The target was ribosome-binding factor A.

Target sequence: MSNRLLRVNELLQRETSAFLRKRYTSEAVGITITSVEITGDLREAKVYYSVLGDDTVAEKTGKWLRGRRDEIREMLAKNVIIRHVPLLTFVHDNHAPRTLRVETLLGEIDRETPKP

Starting minibinder sequence: PSIDEMLLIMEIRILVNRTVRQYDGLSLDEIKAIGESVARDVAAEDGVEDPDELQHYINIGLEYAEKLFEALANQ

All structures and outcomes described here were predicted by a model, and none was measured experimentally.

Step 1 introduced I3E, R13Q and R18E into the binder's first helix, and the modelled interface improved. Binder Arg18 had paired with target Glu15 while lying near the like-charged target Arg14; Glu18 reversed this arrangement, pairing with Arg14 and sitting near Glu15. Binder Gln13 kept a hydrogen bond to the backbone of target Ile81 and added packing against Val80 and Ile81, while binder Glu3 retained target Leu42 but lost Asp41. The new charge pairing or the added packing may have helped, though neither was isolated. This variant became the template, the design on which further mutations were made.

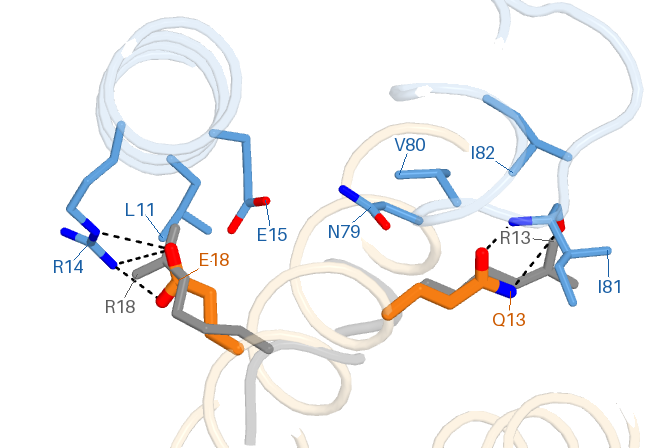
R13Q and R18E near target Arg14, Glu15, Val80 and Ile81, with old side chains gray, new ones orange and target residues blue. Dashes in these pictures mark polar contacts in a single prediction; the text follows the consensus of the predictions, so the two can differ.

In step 2, Q13H, L15I and E18D decreased predicted affinity, and the template was kept. Binder His13 hydrogen-bonded to the backbone of target Val80 and Ile81 but stopped packing against Ile81, and binder Ile15 still touched target Leu11. Binder Asp18 lost the salt bridge to target Arg14 yet stayed near Glu15, suggesting that the shorter acid kept the repulsion without the compensating attraction.

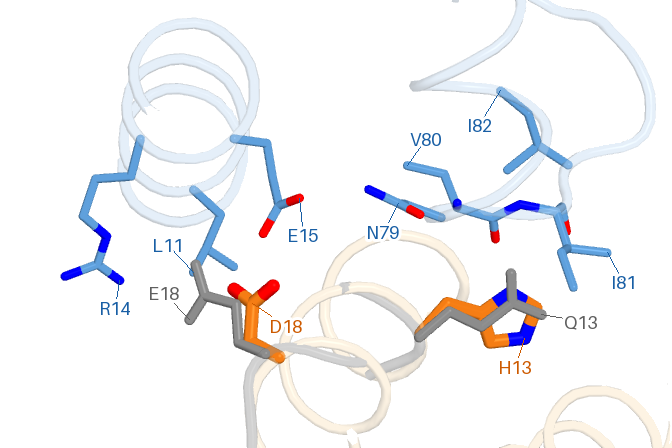
Q13H and E18D with target Arg14, Glu15, Val80 and Ile81.

Step 3, E5D with I9R, left predicted affinity about the same. Binder position 5 made no stable target contact with either acid. Binder Arg9 gave up the contact of Ile9 with target Ile82, which therefore appeared dispensable. Neither mutation was adopted at this step.

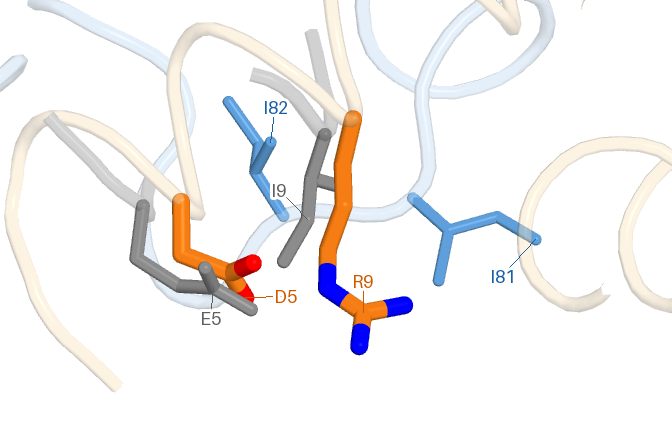
I9R and E5D with target Ile81 and Ile82.

E45I and E70A, in step 4, performed on a par with the template in silico and did not replace it. In the binder's second helix, Glu45 had formed a salt bridge with target Arg7, which Ile45 only grazed. The exchange may have been tolerated because binder Glu11 and Asp46 also paired with that arginine. Binder position 70 lay outside the interface.

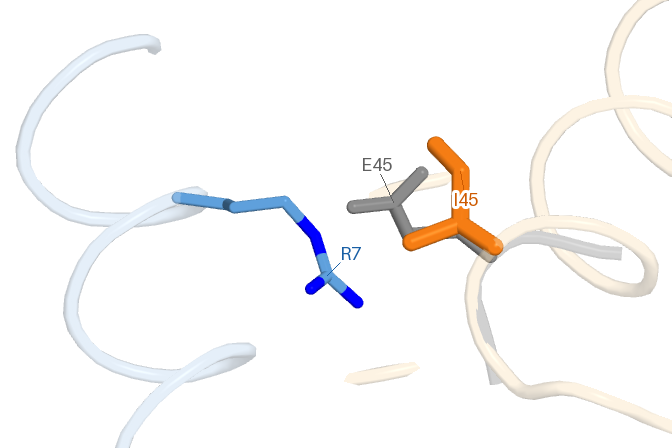
E45I beside target Arg7.

Step 5 combined E11Q, D46E and Y57W and gave a large predicted loss. The binder could no longer be placed reliably, and the variant was discarded. In the template, binder Glu11 and Asp46 each formed salt bridges with target Arg4 and Arg7, while binder Tyr57 brushed Arg4. Neutralizing one acid and lengthening the other plausibly disrupted this charged cluster.

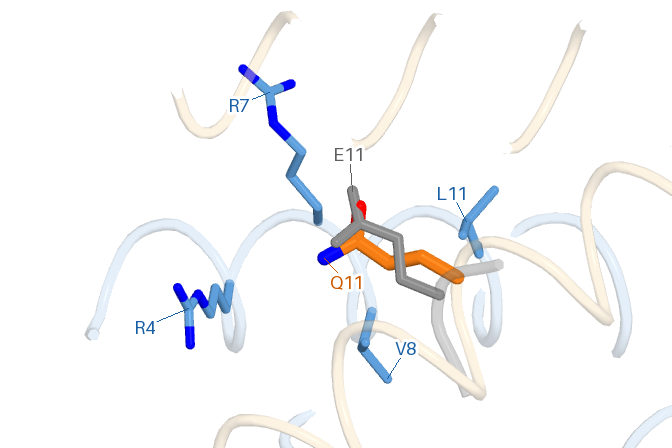
E11Q with target Arg4, Arg7, Val8 and Leu11.

With L7M, N17L and R21K in step 6, the modelled interface deteriorated sharply, leaving the template in place. Binder Leu7 had nestled among target Arg4, Leu5, Val8 and Leu42, binder Asn17 had rested against target Asn79, and binder Arg21 had paired with target Glu15. Flexible methionine may have fitted less well than branched leucine, but without a dependable pose the cause remained uncertain.

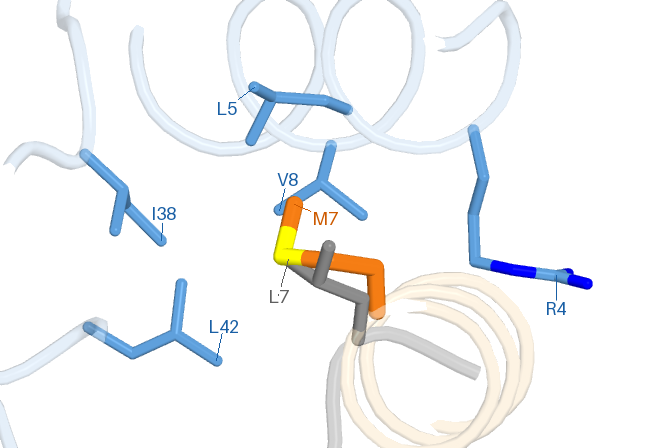
L7M overlaid on the template's pose, with target Arg4, Leu5, Val8 and Leu42.

The step 7 variant, carrying M6A, L7Y and R21N, greatly underperformed in silico and was dropped. No convincing binding mode emerged. Alanine removed most of the side chain through which binder Met6 had touched target Leu42, and tyrosine was probably too bulky for the site of binder Leu7. Asparagine at binder position 21 also lacked the charge to pair with target Glu15.

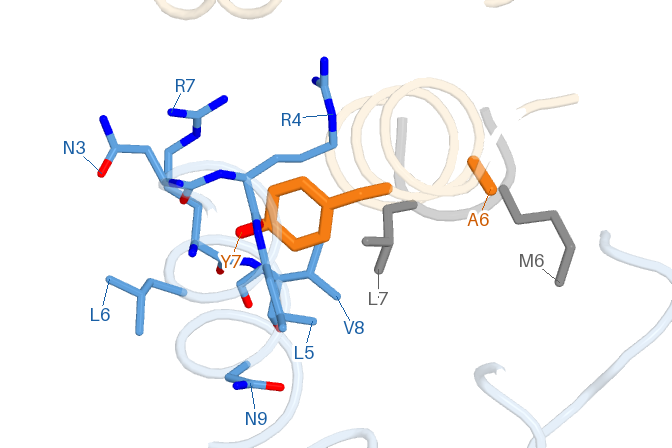
L7Y and M6A overlaid on the template's pose, with target Arg4, Leu5 and Val8.

Step 8 paired E5D with D24P, and predicted affinity decreased steeply. The complex became ill-defined, and the template stood. Contacts did not explain this, since neither binder residue had steadily touched the target. Because E5D had been tolerated in step 3, the likelier cause was proline, which may have restricted the backbone of the binder loop at position 24.

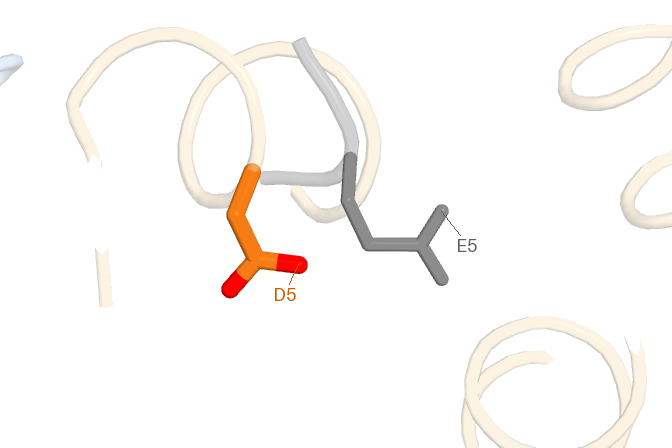
E5D on the binder, with no target residue close enough to be drawn.

In step 9, D4E, Q13G and Y64F produced a predicted loss and were not retained. Binder Glu4 preserved the salt bridge to target Arg4. Binder Gly13, however, lost the packing against target Val80 and Ile81 and the hydrogen bond to the Ile81 backbone. Binder Phe64 packed against those same residues but lacked the hydroxyl that had bonded to the backbone of target Asn79. These lost interactions, and glycine's low helix propensity, could all have contributed.

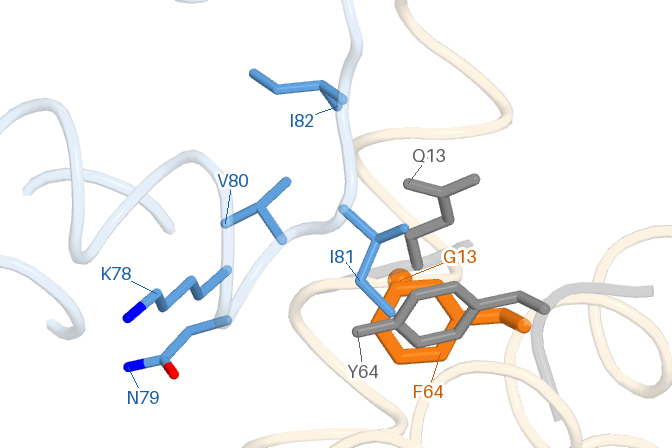
Y64F and Q13G with target Asn79, Val80 and Ile81.

Step 10 made E3S, I14S and E18D, and the modelled interface deteriorated severely. The variant had no reliable pose and was set aside. Binder Ile14 had lain against target Leu11, Leu12, Glu15 and Val80, a mostly hydrophobic patch that a small, polar serine would cover poorly. E18D had already cost the salt bridge to target Arg14 in step 2, and E3S shortened a side chain touching target Leu42.

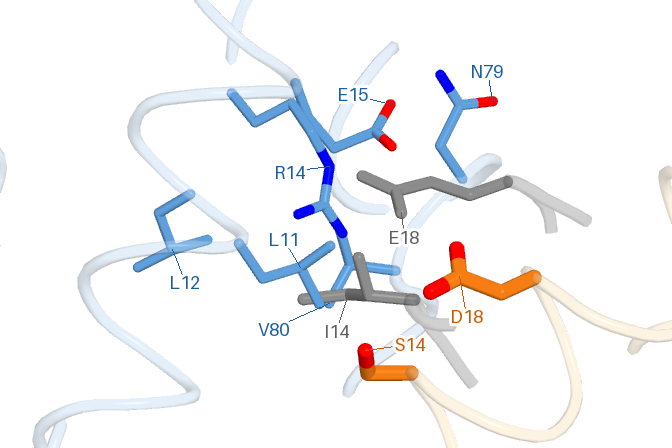
I14S and E18D with target Leu11, Leu12, Arg14, Glu15 and Val80.

M6T, E11Y and N17F followed in step 11, with a large predicted loss and no change of template. Tyrosine could not reproduce the salt bridges from binder Glu11 to target Arg4 and Arg7. The other mutations put a shorter, β-branched residue beside target Leu42 and a bulky ring beside target Asn79. The binder's placement was too uncertain to reveal new contacts.

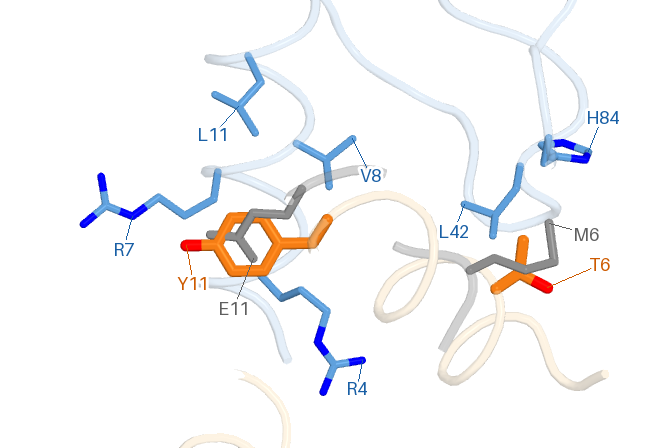
E11Y and M6T with target Arg4, Arg7 and Leu42.

For M6Y and I14A in step 12, predicted affinity decreased greatly, and neither was kept. No trustworthy pose was obtained. Alanine at binder position 14 was nonpolar but probably too small to reach across target Leu11, Leu12 and Val80. Tyrosine in place of binder Met6 may also have crowded target Leu42.

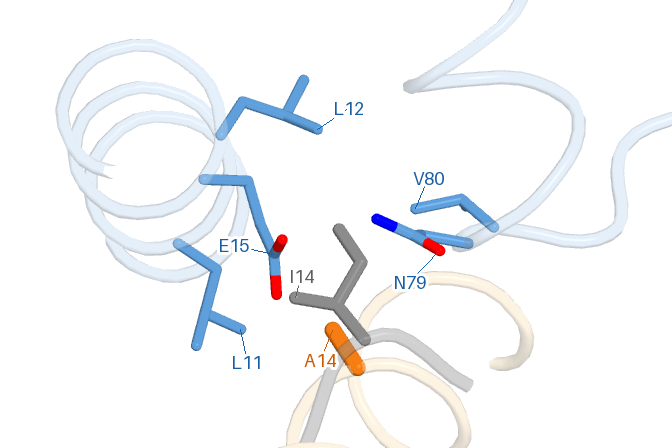
I14A with target Leu11, Leu12, Glu15 and Val80.

Step 13, comprising Q13A, I14Y and D46E, underperformed in silico by a wide margin. It gave no well-defined complex and was abandoned. Binder position 14 grew rather than shrank here, hinting that the target patch required a matching shape as well as bulk. However, alanine also removed the amide of binder Gln13, and D46E lengthened an acid paired with target Arg4 and Arg7.

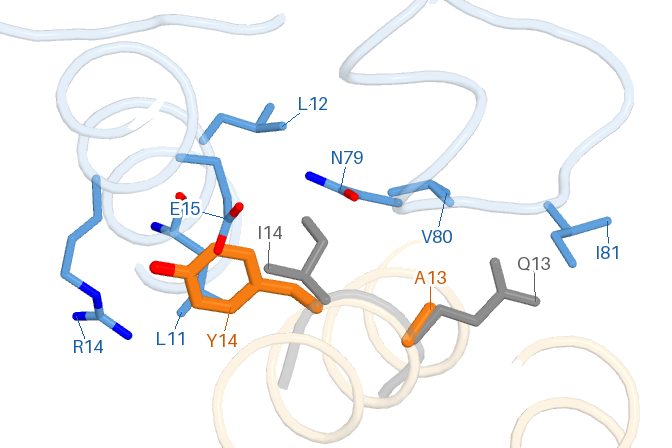
I14Y and Q13A overlaid on the template's pose, with target Leu11, Leu12, Val80 and Ile81.

In step 14, E3D, I14K and D46E caused a steep predicted loss, so the template remained. Lysine at binder position 14 would have brought a charge against target Leu11, Leu12 and Val80, where shedding its water would be costly. The altered reach of the acids at binder positions 3 and 46 could also have mattered, and the pose was unresolved.

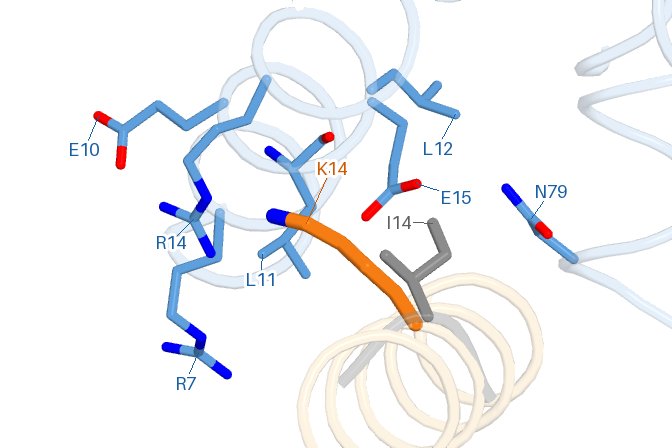
I14K overlaid on the template's pose, with target Leu11, Leu12, Arg14 and Glu15.

After D4E, E11K and Y57I in step 15, the modelled interface deteriorated drastically. The variant lacked a credible pose and was discarded. D4E had preserved its salt bridge in step 9, and binder Tyr57 had only marginal contact with the target. The most plausible cause was thus the charge reversal at binder position 11, which would set a lysine against target Arg4 and Arg7.

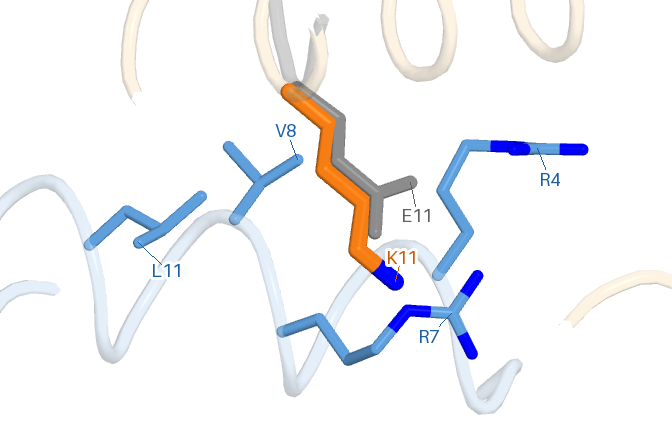
E11K overlaid on the template's pose, with target Arg4, Arg7, Val8 and Leu11.

Step 16 combined T19R, E45I and E63D, and predicted affinity increased. Binder Ile45 packed against target Arg7 without the former salt bridge, and binder Glu3 gained contact with target Gly40. Binder positions 19 and 63 had no persistent target contact before or after. Since E45I had brought no gain alongside E70A in step 4, the contacts offered no clear explanation. All three mutations entered the template.

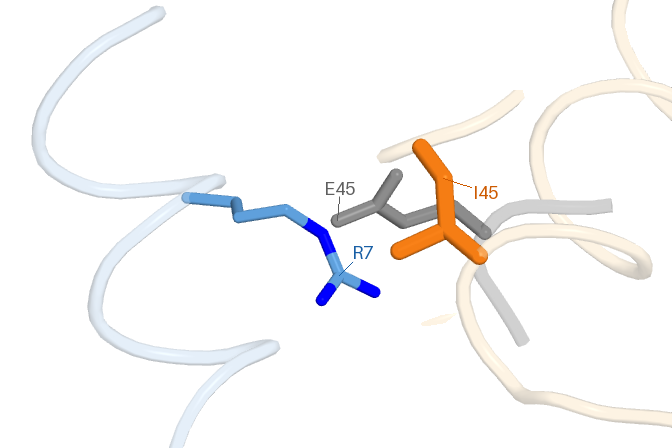
E45I next to target Arg7.

With E3M, E11L and Y57L, step 17 heavily underperformed in silico and was not carried forward. In the template, binder Glu11 had paired with target Arg4 and Arg7, binder Tyr57 had hydrogen-bonded to target Arg4, and binder Glu3 had touched target Gly40. The variant adopted a different pose, with its Leu11 against target Leu105, Leu106 and Ile109. The polar contacts had presumably helped specify the original site.

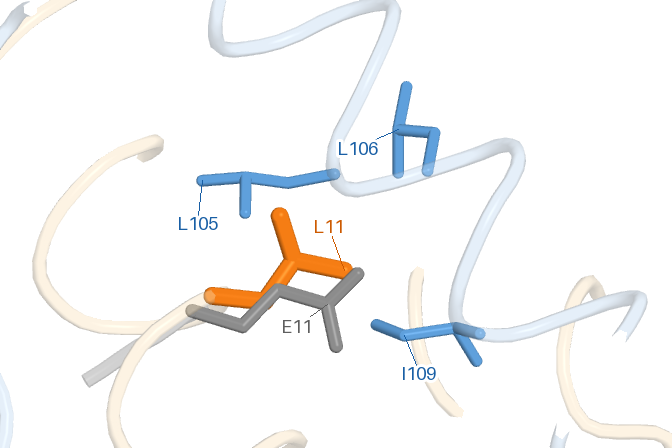
E11L with target Leu105, Leu106 and Ile109, the template binder overlaid on the variant's pose.

Step 18 introduced I9R and R21H and yielded a predicted gain, making this variant the template. Binder position 9 did not stably touch the target in either form, and binder His21 gave up the salt bridge from Arg21 to target Glu15. No new contact accounted for the gain, although the result indicated that this salt bridge was unnecessary in the model.

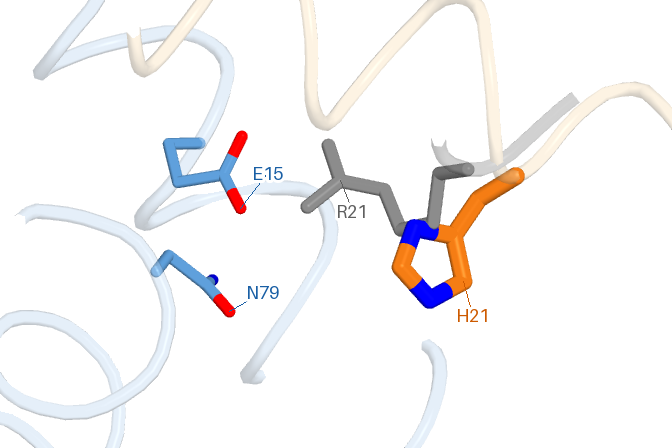
R21H with target Glu15 and Asn79.

The best design overall was that of step 18, which carried I3E, I9R, R13Q, R18E, T19R, R21H, E45I and E63D and far outperformed the starting binder in silico.

Final sequence: PSEDEMLLRMEIQILVNERVHQYDGLSLDEIKAIGESVARDVAAIDGVEDPDELQHYINIGLDYAEKLFEALANQ

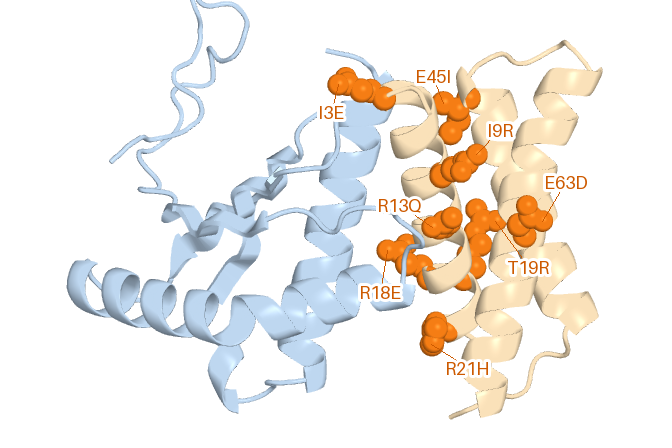
The final complex, with the target pale blue, the binder pale orange and side chains that differ from the start as orange spheres.

The predictions favored a binder whose first helix laid aliphatic side chains along the target's hydrophobic surface. In the confidently modelled final interface, binder Leu7 met target Leu5, Val8 and Leu42; binder Met10 met target Val8, Leu12, Ile38, Val80 and Ile82; and binder Ile14 met target Leu11, Leu12 and Val80. Binder Met6 and Leu15 extended this strip.

Around it, the predictions favored acids at binder positions 4, 11 and 46, facing target Arg4 or Arg7, with binder Tyr57 also hydrogen-bonding to Arg4. At binder position 18, glutamate reached target Arg14 where aspartate did not. Binder Gln13 and Tyr64 suited the target's Asn79 to Ile81 segment by combining packing with hydrogen bonds to its backbone. Salt bridges from binder positions 21 and 45 were dispensable.

The predictions disfavored replacing binder Leu7, removing the negative charge of binder Glu11, making binder Ile14 smaller, aromatic or charged, and placing proline at binder position 24. Because every step changed several residues together, these preferences remained inferences from the pattern of computed outcomes.